Interviewer: How does a nanobody grip a site that mixes charged side chains, greasy patches and exposed backbone? That is the problem posed by the protein DPCD.

The target: MAVQQWADALKKAKKTALISDGKRKVHYQFEDGNEMAEEYDLKTDELVMRKWRHKTTFGGQGQWTLEVGETNPTGATSDLIKENSSNPLFMRRDTKTSFQWRIRNISYPLEVYSVTAEPMERCCVIRTSNKKYYKKFSIPDLERCQLPLESTALSFTHANNTLIISYKKPKEILTLEQELLGELKKLKGTSEGDIDCKTQ

The starting nanobody: EVQLAESGGGLVEPGGSLRLSCAASGRTFSNSNLGWGRQAPGKQRELVATISRYGYPAYVDSVKGRFTISRDNAKNTVYLQMNSLKPEDTAVYYCNARPRLLGIVGPPSWGQGTQVTVSS

Co-folded model of the target and the binder:
Amino acid sequence: MAVQQWADALKKAKKTALISDGKRKVHYQFEDGNEMAEEYDLKTDELVMRKWRHKTTFGGQGQWTLEVGETNPTGATSDLIKENSSNPLFMRRDTKTSFQWRIRNISYPLEVYSVTAEPMERCCVIRTSNKKYYKKFSIPDLERCQLPLESTALSFTHANNTLIISYKKPKEILTLEQELLGELKKLKGTSEGDIDCKTQ
Amino acid sequence: EVQLAESGGGLVEPGGSLRLSCAASGRTFSNSNLGWGRQAPGKQRELVATISRYGYPAYVDSVKGRFTISRDNAKNTVYLQMNSLKPEDTAVYYCNARPRLLGIVGPPSWGQGTQVTVSS
């Protein structure tokens, strides 16, 4: 089963954990050389950040690329971007039961937005009837688990100049995530004060 | 950047079979969803089969059960097995790759095409 293939990869990955700044921070070293880092809020157990570093052609480390979470708005490039603060900002922030994306700085009436699934391309499309916004994105979790893209799981709302798109997590993913979190809680966590571990 | 080269087109009788191949170069092959589109004379190009980077296929209804898409990441090749061909399948067939990076959907690359003609 394809979900089981991803579950097995997660189980086989070498995992280390650190508790810091109110978060469970977990690093995964996969057998294929790829790495994943995740952060979970300790109070809510919600995923706050997931990023990946893929093996390069020469076997060295690549760059970290964000999948889930907020980019840091205080970087030098974000200062330059602030001159055009009307540009919509797209980011992913999940809940326990849904994959979720937010588009900030977008204030059209609700009826202007269209959010549709395109099963042939396995992607979601956001467009506005005034033709001022277009975005195509995919759901990596479905791809890794080889699950279909279901248009009935897709919904959206608009409030506070933010378009919120939700995709209801399939039961297979909910089960996998609950089991994974249970495993992660069994890893030895190191508080910030206990980081002085040495192994050599 | 992905470079795509199709082969395997030709003339075939109705009910016959063809197997199309598309060789791809570049690192983005394994990180791409792949597909086959076709363009009949005077018509717009349409996707007919796709396969995800993990091997999950999708088909339009008009080819479902007759066409099979597959991929071989070791050979950087995507295939389209076309069975029970009909005259309306006559078109130039194009290989397609669309990169995926952690939810980001990149622009598509298309090959130059290979002609498939179904005629008695």

Designer: All structures and binding changes here are predicted, not measured. Numbering is sequential along each chain. Mutated positions belong to the binder, and the partners they touch to DPCD.

Interviewer: S52 grazes R122 and E143, while G103 hydrogen-bonds to S138, backbone to backbone. Does S52T/G103I reduce affinity?

Designer: Yes, predicted affinity falls sharply. T52 meets R122, and I103 keeps the bond while reaching F90 and P140, so the contacts don't explain it.

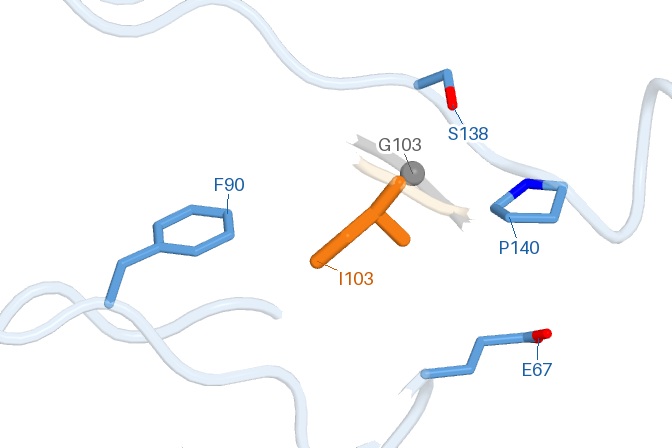
G103I near target F90, S138 and P140, with old side chains gray, new ones orange and target residues blue. These views use one predicted model apiece and draw its polar contacts as dashes; the description keeps to bonds found in a majority of the models.

Interviewer: A58 skims P119 and M120; L102 rests against W52, T65 and E67. Is A58M/L102G an improvement?

Designer: Yes, a predicted improvement, and both mutations carry forward. G102 touches little, but M58 presses on P119 and M120, and binder V105 gains a backbone bond to K136. Either mutation could be responsible.

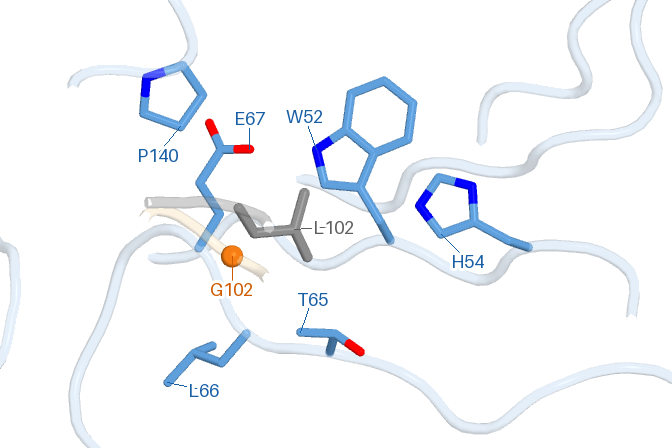
L102G near target W52, T65 and E67.

Interviewer: Y56 lies against R122 and Q146, and V105 along K136, F137 and S138. Does Y56V/V105D attach better?

Designer: No, it is expected to attach far less well, with no reliable placement. Losing a ring and burying a charge may both cost.

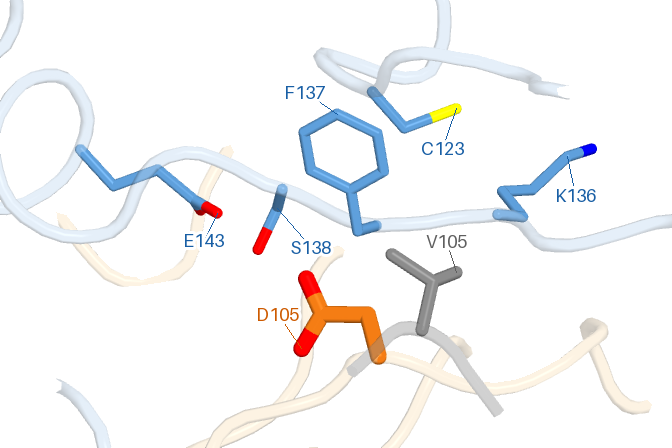
V105D overlaid on the earlier pose, near target K136, F137 and S138.

Interviewer: T50 packs and hydrogen-bonds with M120, L101 meets T65, and I104 meets F90. How does T50N/L101T/I104V stack up against the best design so far?

Designer: Behind it, as modelled. N50 keeps the bond, but packing thins at all three positions, the likely cause.

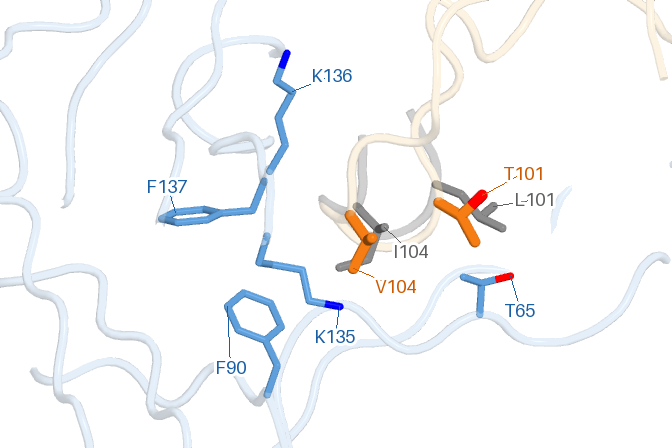
I104V and L101T near target F90 and T65.

Interviewer: Y56Q/L101M/G103P changes the residues touching R122, Q146, T65 and S138. Does it improve or spoil binding?

Designer: It spoils predicted binding badly, leaving no trustworthy pose. Proline lacks an amide hydrogen and may disrupt pairing with S138, though the tyrosine goes too.

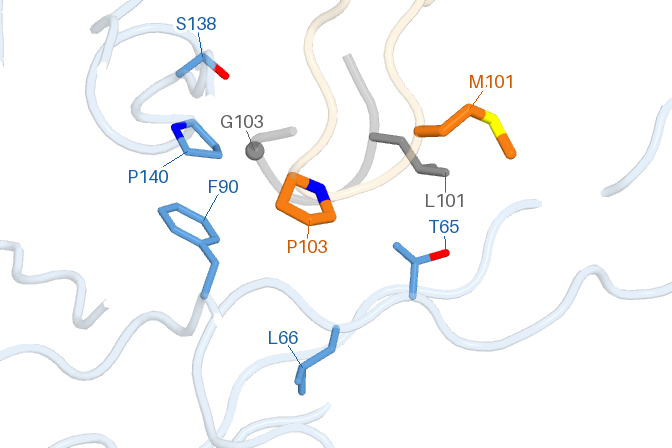
G103P and L101M overlaid on the earlier pose, near target S138 and T65.

Interviewer: S52 brushes R122 and E143; Y54 covers E143, R144 and Q146. Does S52D/Y54W reduce affinity?

Designer: Yes, computed affinity drops steeply. The binder docks differently, with W54 on C123, K136 and S138, and D52 unengaged. Perhaps tryptophan fits the original patch poorly.

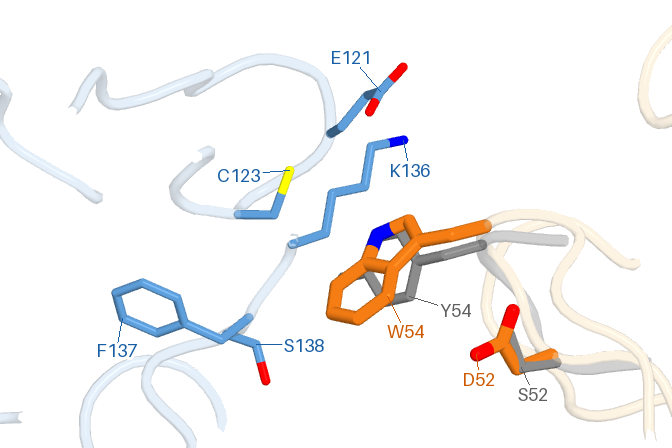
Y54W and S52D near target C123, K136 and S138, with the old binder overlaid on the new pose.

Interviewer: N31 has no steady partner, M58 contacts P119 and M120, and I104 contacts F90. Is N31L/M58V/I104N an improvement?

Designer: Yes, by prediction, and it becomes the best design so far. L31 reaches H54, V58 sits against M120 and R122, and N104 grazes K135. Binder Y56 adds L147, and binder R100 forms a salt bridge with E121. The gain may be shared.

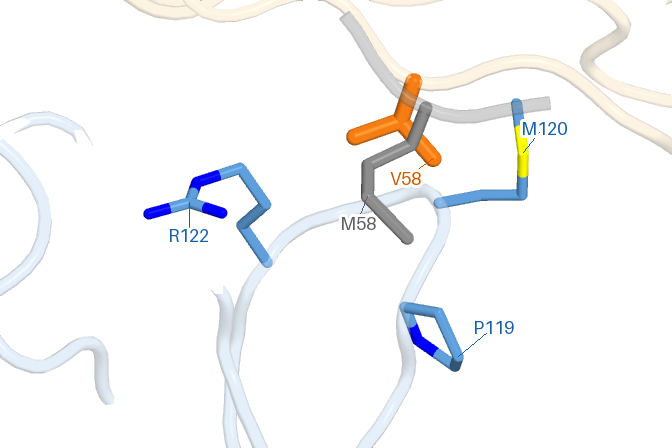
M58V near target P119, M120 and R122.

Interviewer: L31 touches H54, Y56 spans R122 and Q146 through P148, and G102 skims T65 through E67. Does L31N/Y56L/G102F attach better?

Designer: No, less well in the model. F102 finds W52, H54, T65 and E67, but N31 disengages, L56 misses P148, and binder R100 loses its salt bridge. Those losses probably dominate.

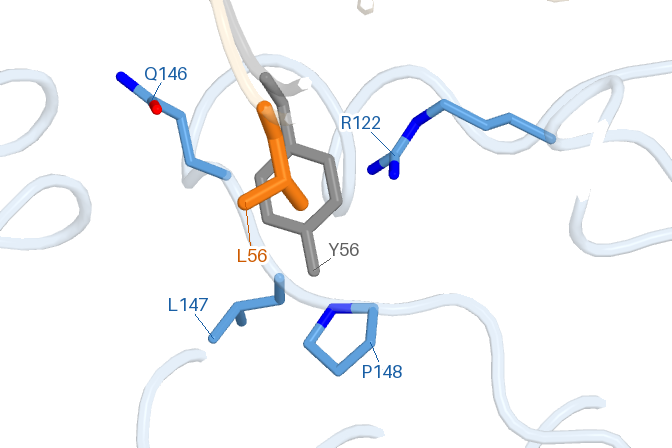
Y56L near target R122, Q146, L147 and P148.

Interviewer: G55 grazes Q146, and R98 forms a salt bridge with E121. How does G55H/R98G compare?

Designer: Far behind in predicted binding, without a dependable pose. Lost charge pairing or crowding by histidine could explain it.

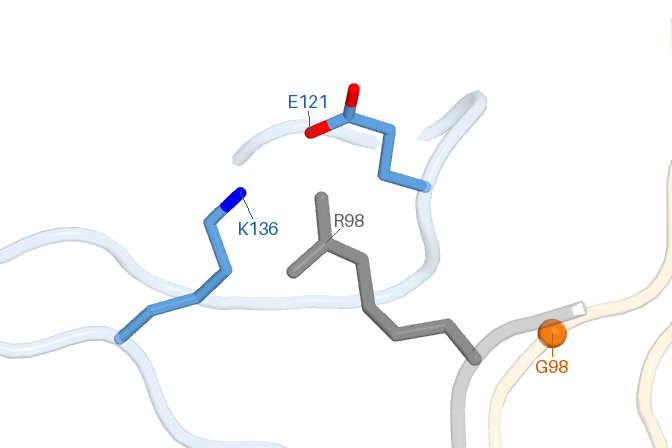
R98G near target E121 and K136.

Interviewer: Y54 covers E143, R144 and Q146, and G103 pairs with S138. Does Y54G/G103Y help or harm?

Designer: It is predicted to harm binding greatly, and no clear pose emerges. One mutation removes a packing surface, while the other may crowd the backbone pairing.

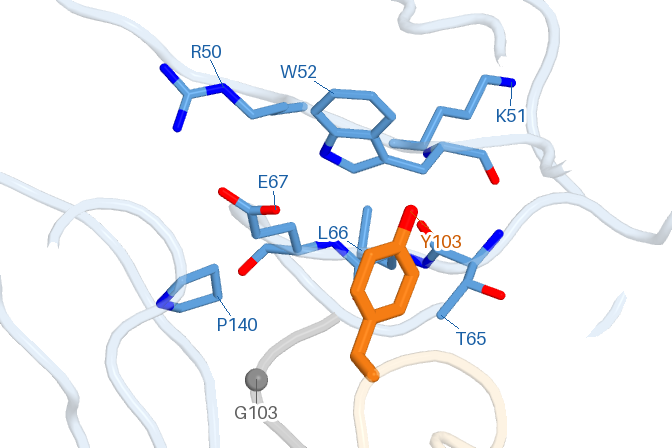
G103Y overlaid on the earlier pose, near target W52, E67 and P140.

Interviewer: R27 brushes T57 and F58, Y56 lies on the R122 patch, and G102 skims T65. Does R27V/Y56E/G102L reduce affinity?

Designer: Yes, expected affinity plunges, and the placement is uncertain. Glutamate probably cannot replace the ring's packing, even beside a positive arginine.

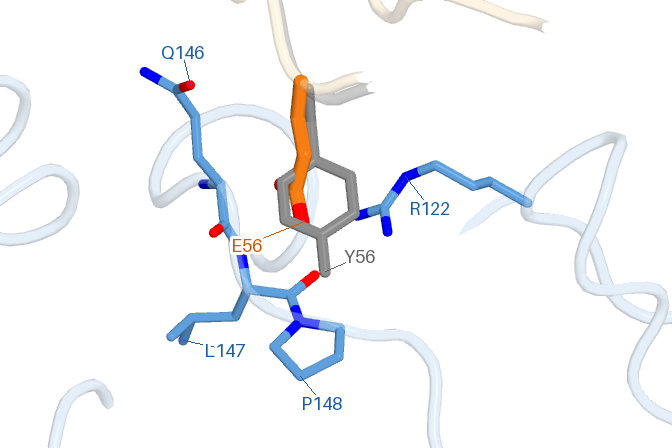
Y56E overlaid on the earlier pose, near target R122, L147 and P148.

Interviewer: Y54 rests on E143, R144 and Q146, while R100 pairs with E121. Is Y54D/R100E an improvement?

Designer: No, a predicted step backward. D54 keeps only its backbone bond to Q146, and E100 turns to S138. Both put negative charge near target glutamates, which may repel it.

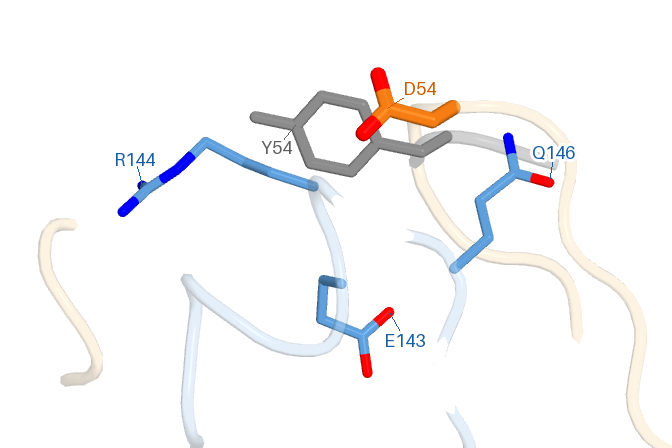
Y54D near target E143, R144 and Q146.

Interviewer: R27 grazes T57 and F58, R53 grazes H54, and G103 bonds to S138. Does R27F/R53H/G103Y attach better?

Designer: No, far less well by prediction. F27 is unengaged, H53 meets E143, and Y103 keeps its bond while adding E67 and F90. But binder Y56 and V58 both leave R122, suggesting that added bulk shifts the fit.

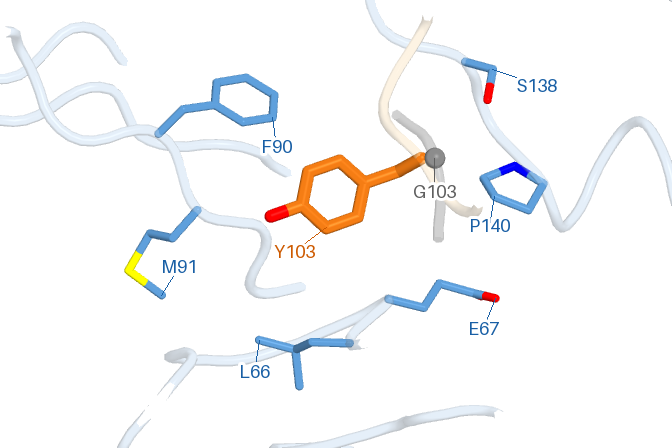
G103Y near target E67, F90 and S138.

Interviewer: G103 and V105 both follow the K136 to S138 stretch. Where does G103F/V105T stand?

Designer: Far behind in computed binding, with no credible pose. Replacing the glycine is again suspect, though threonine also makes a greasy contact more polar.

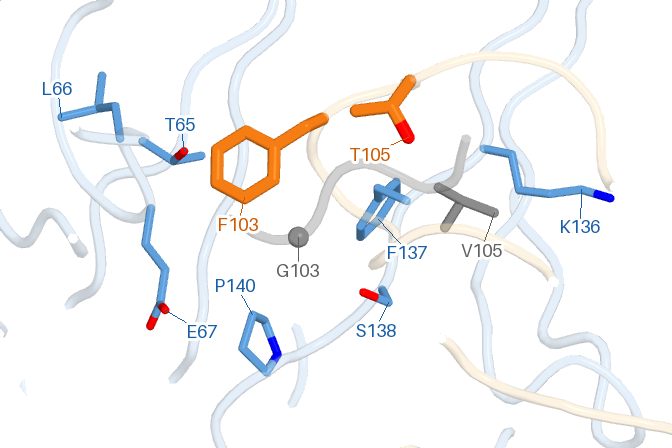
G103F and V105T overlaid on the earlier pose, near target K136, F137 and S138.

Interviewer: N33 skims E121 and E143, R53 skims H54, and R98 pairs with E121. Does N33R/R53S/R98S improve or spoil binding?

Designer: Seemingly neither, as modelled, so this candidate isn't kept. Neither serine has a steady partner, but R33 takes over the salt bridge to E121, which plausibly compensates.

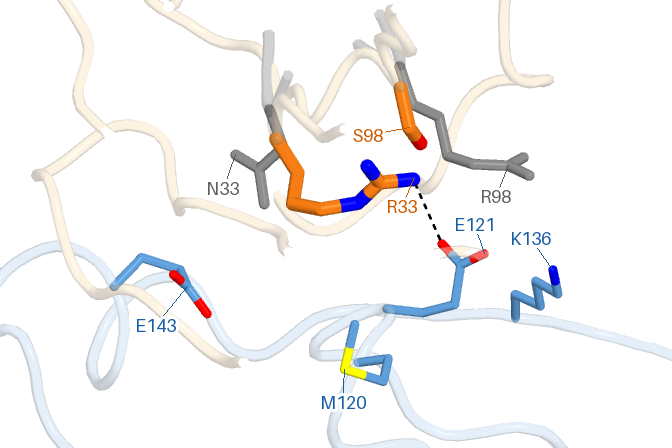
N33R and R98S near target E121 and K136.

Interviewer: Y56 spans R122 and Q146 through P148; V58 contacts M120 and R122. Does Y56I/V58P reduce affinity?

Designer: Yes, predicted affinity decreases. I56 makes no lasting contact, P58 keeps only M120, and binder V60 loses M120. Reduced packing is the likely reason.

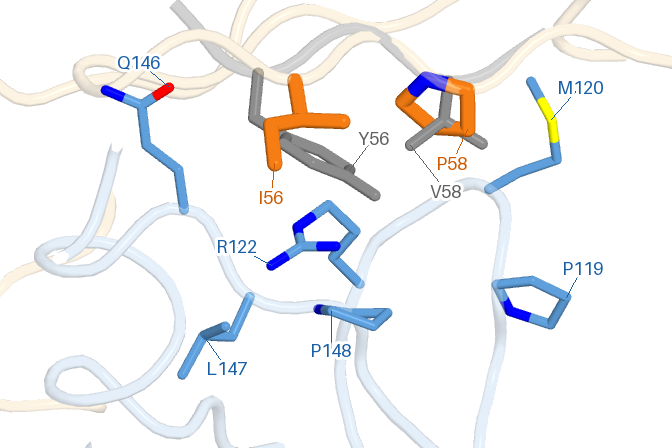
Y56I and V58P near target M120, R122 and Q146.

Interviewer: With Y56 on that same patch and R100 holding E121, is Y56I/R100L an improvement?

Designer: No, modelled binding is weaker. I56 retains only Q146, and L100 merely brushes S138. Losing the ring and the charge probably both matter.

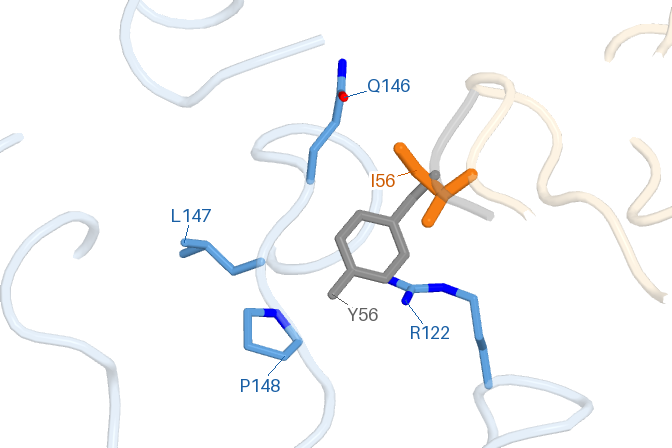
Y56I near target R122, Q146, L147 and P148.

Interviewer: Y59 grazes M120, L101 rests on T65, and G102 skims T65 through E67. Does Y59G/L101H/G102L attach better?

Designer: No, about as before by prediction, so it isn't kept. L102 contacts W52, T65 and E67, while G59 and H101 touch little. That gain may offset binder L31 leaving H54 and binder R100 losing its salt bridge.

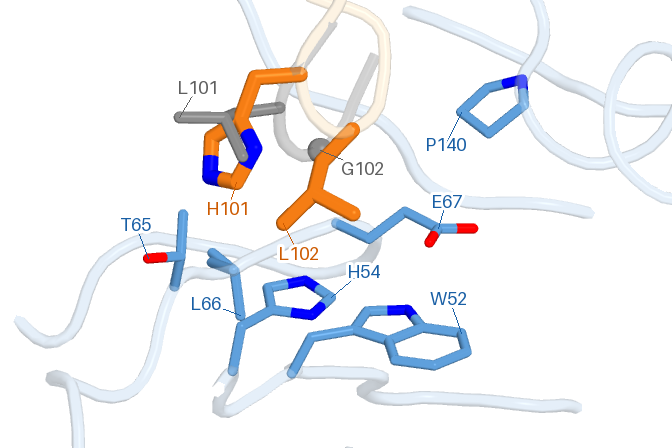
G102L and L101H near target W52, T65 and E67.

Interviewer: Which design is best overall?

Designer: The one carrying N31L/A58V/L102G/I104N, which has a confidently modelled interface and is predicted to bind better than the start.

Its sequence: EVQLAESGGGLVEPGGSLRLSCAASGRTFSLSNLGWGRQAPGKQRELVATISRYGYPVYVDSVKGRFTISRDNAKNTVYLQMNSLKPEDTAVYYCNARPRLGGNVGPPSWGQGTQVTVSS

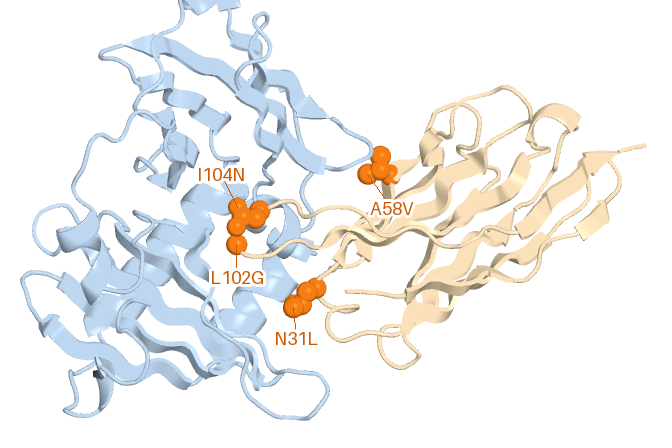
The final complex, with the target pale blue, the binder pale orange and side chains changed from the start as orange spheres.

Interviewer: What does DPCD want from a binder?

Designer: Every candidate combines mutations, so single-position lessons are inferences. In CDR2, the predictions favor tyrosine at 54 against target E143, R144 and Q146, and at 56 against target R122 and Q146 through P148. Binder T50 and V58, with framework V60, supply compact packing around target M120.

In CDR3, they favor glycine at 103 pairing with target S138, valine at 105 beside it, and arginines at 98 and 100 facing target E121, although an arginine at 33 may stand in for 98. Positions 101, 102 and 104 appear more tolerant.

They disfavor replacing either tyrosine, adding any side chain at 103, and introducing acidic residues at these contacts.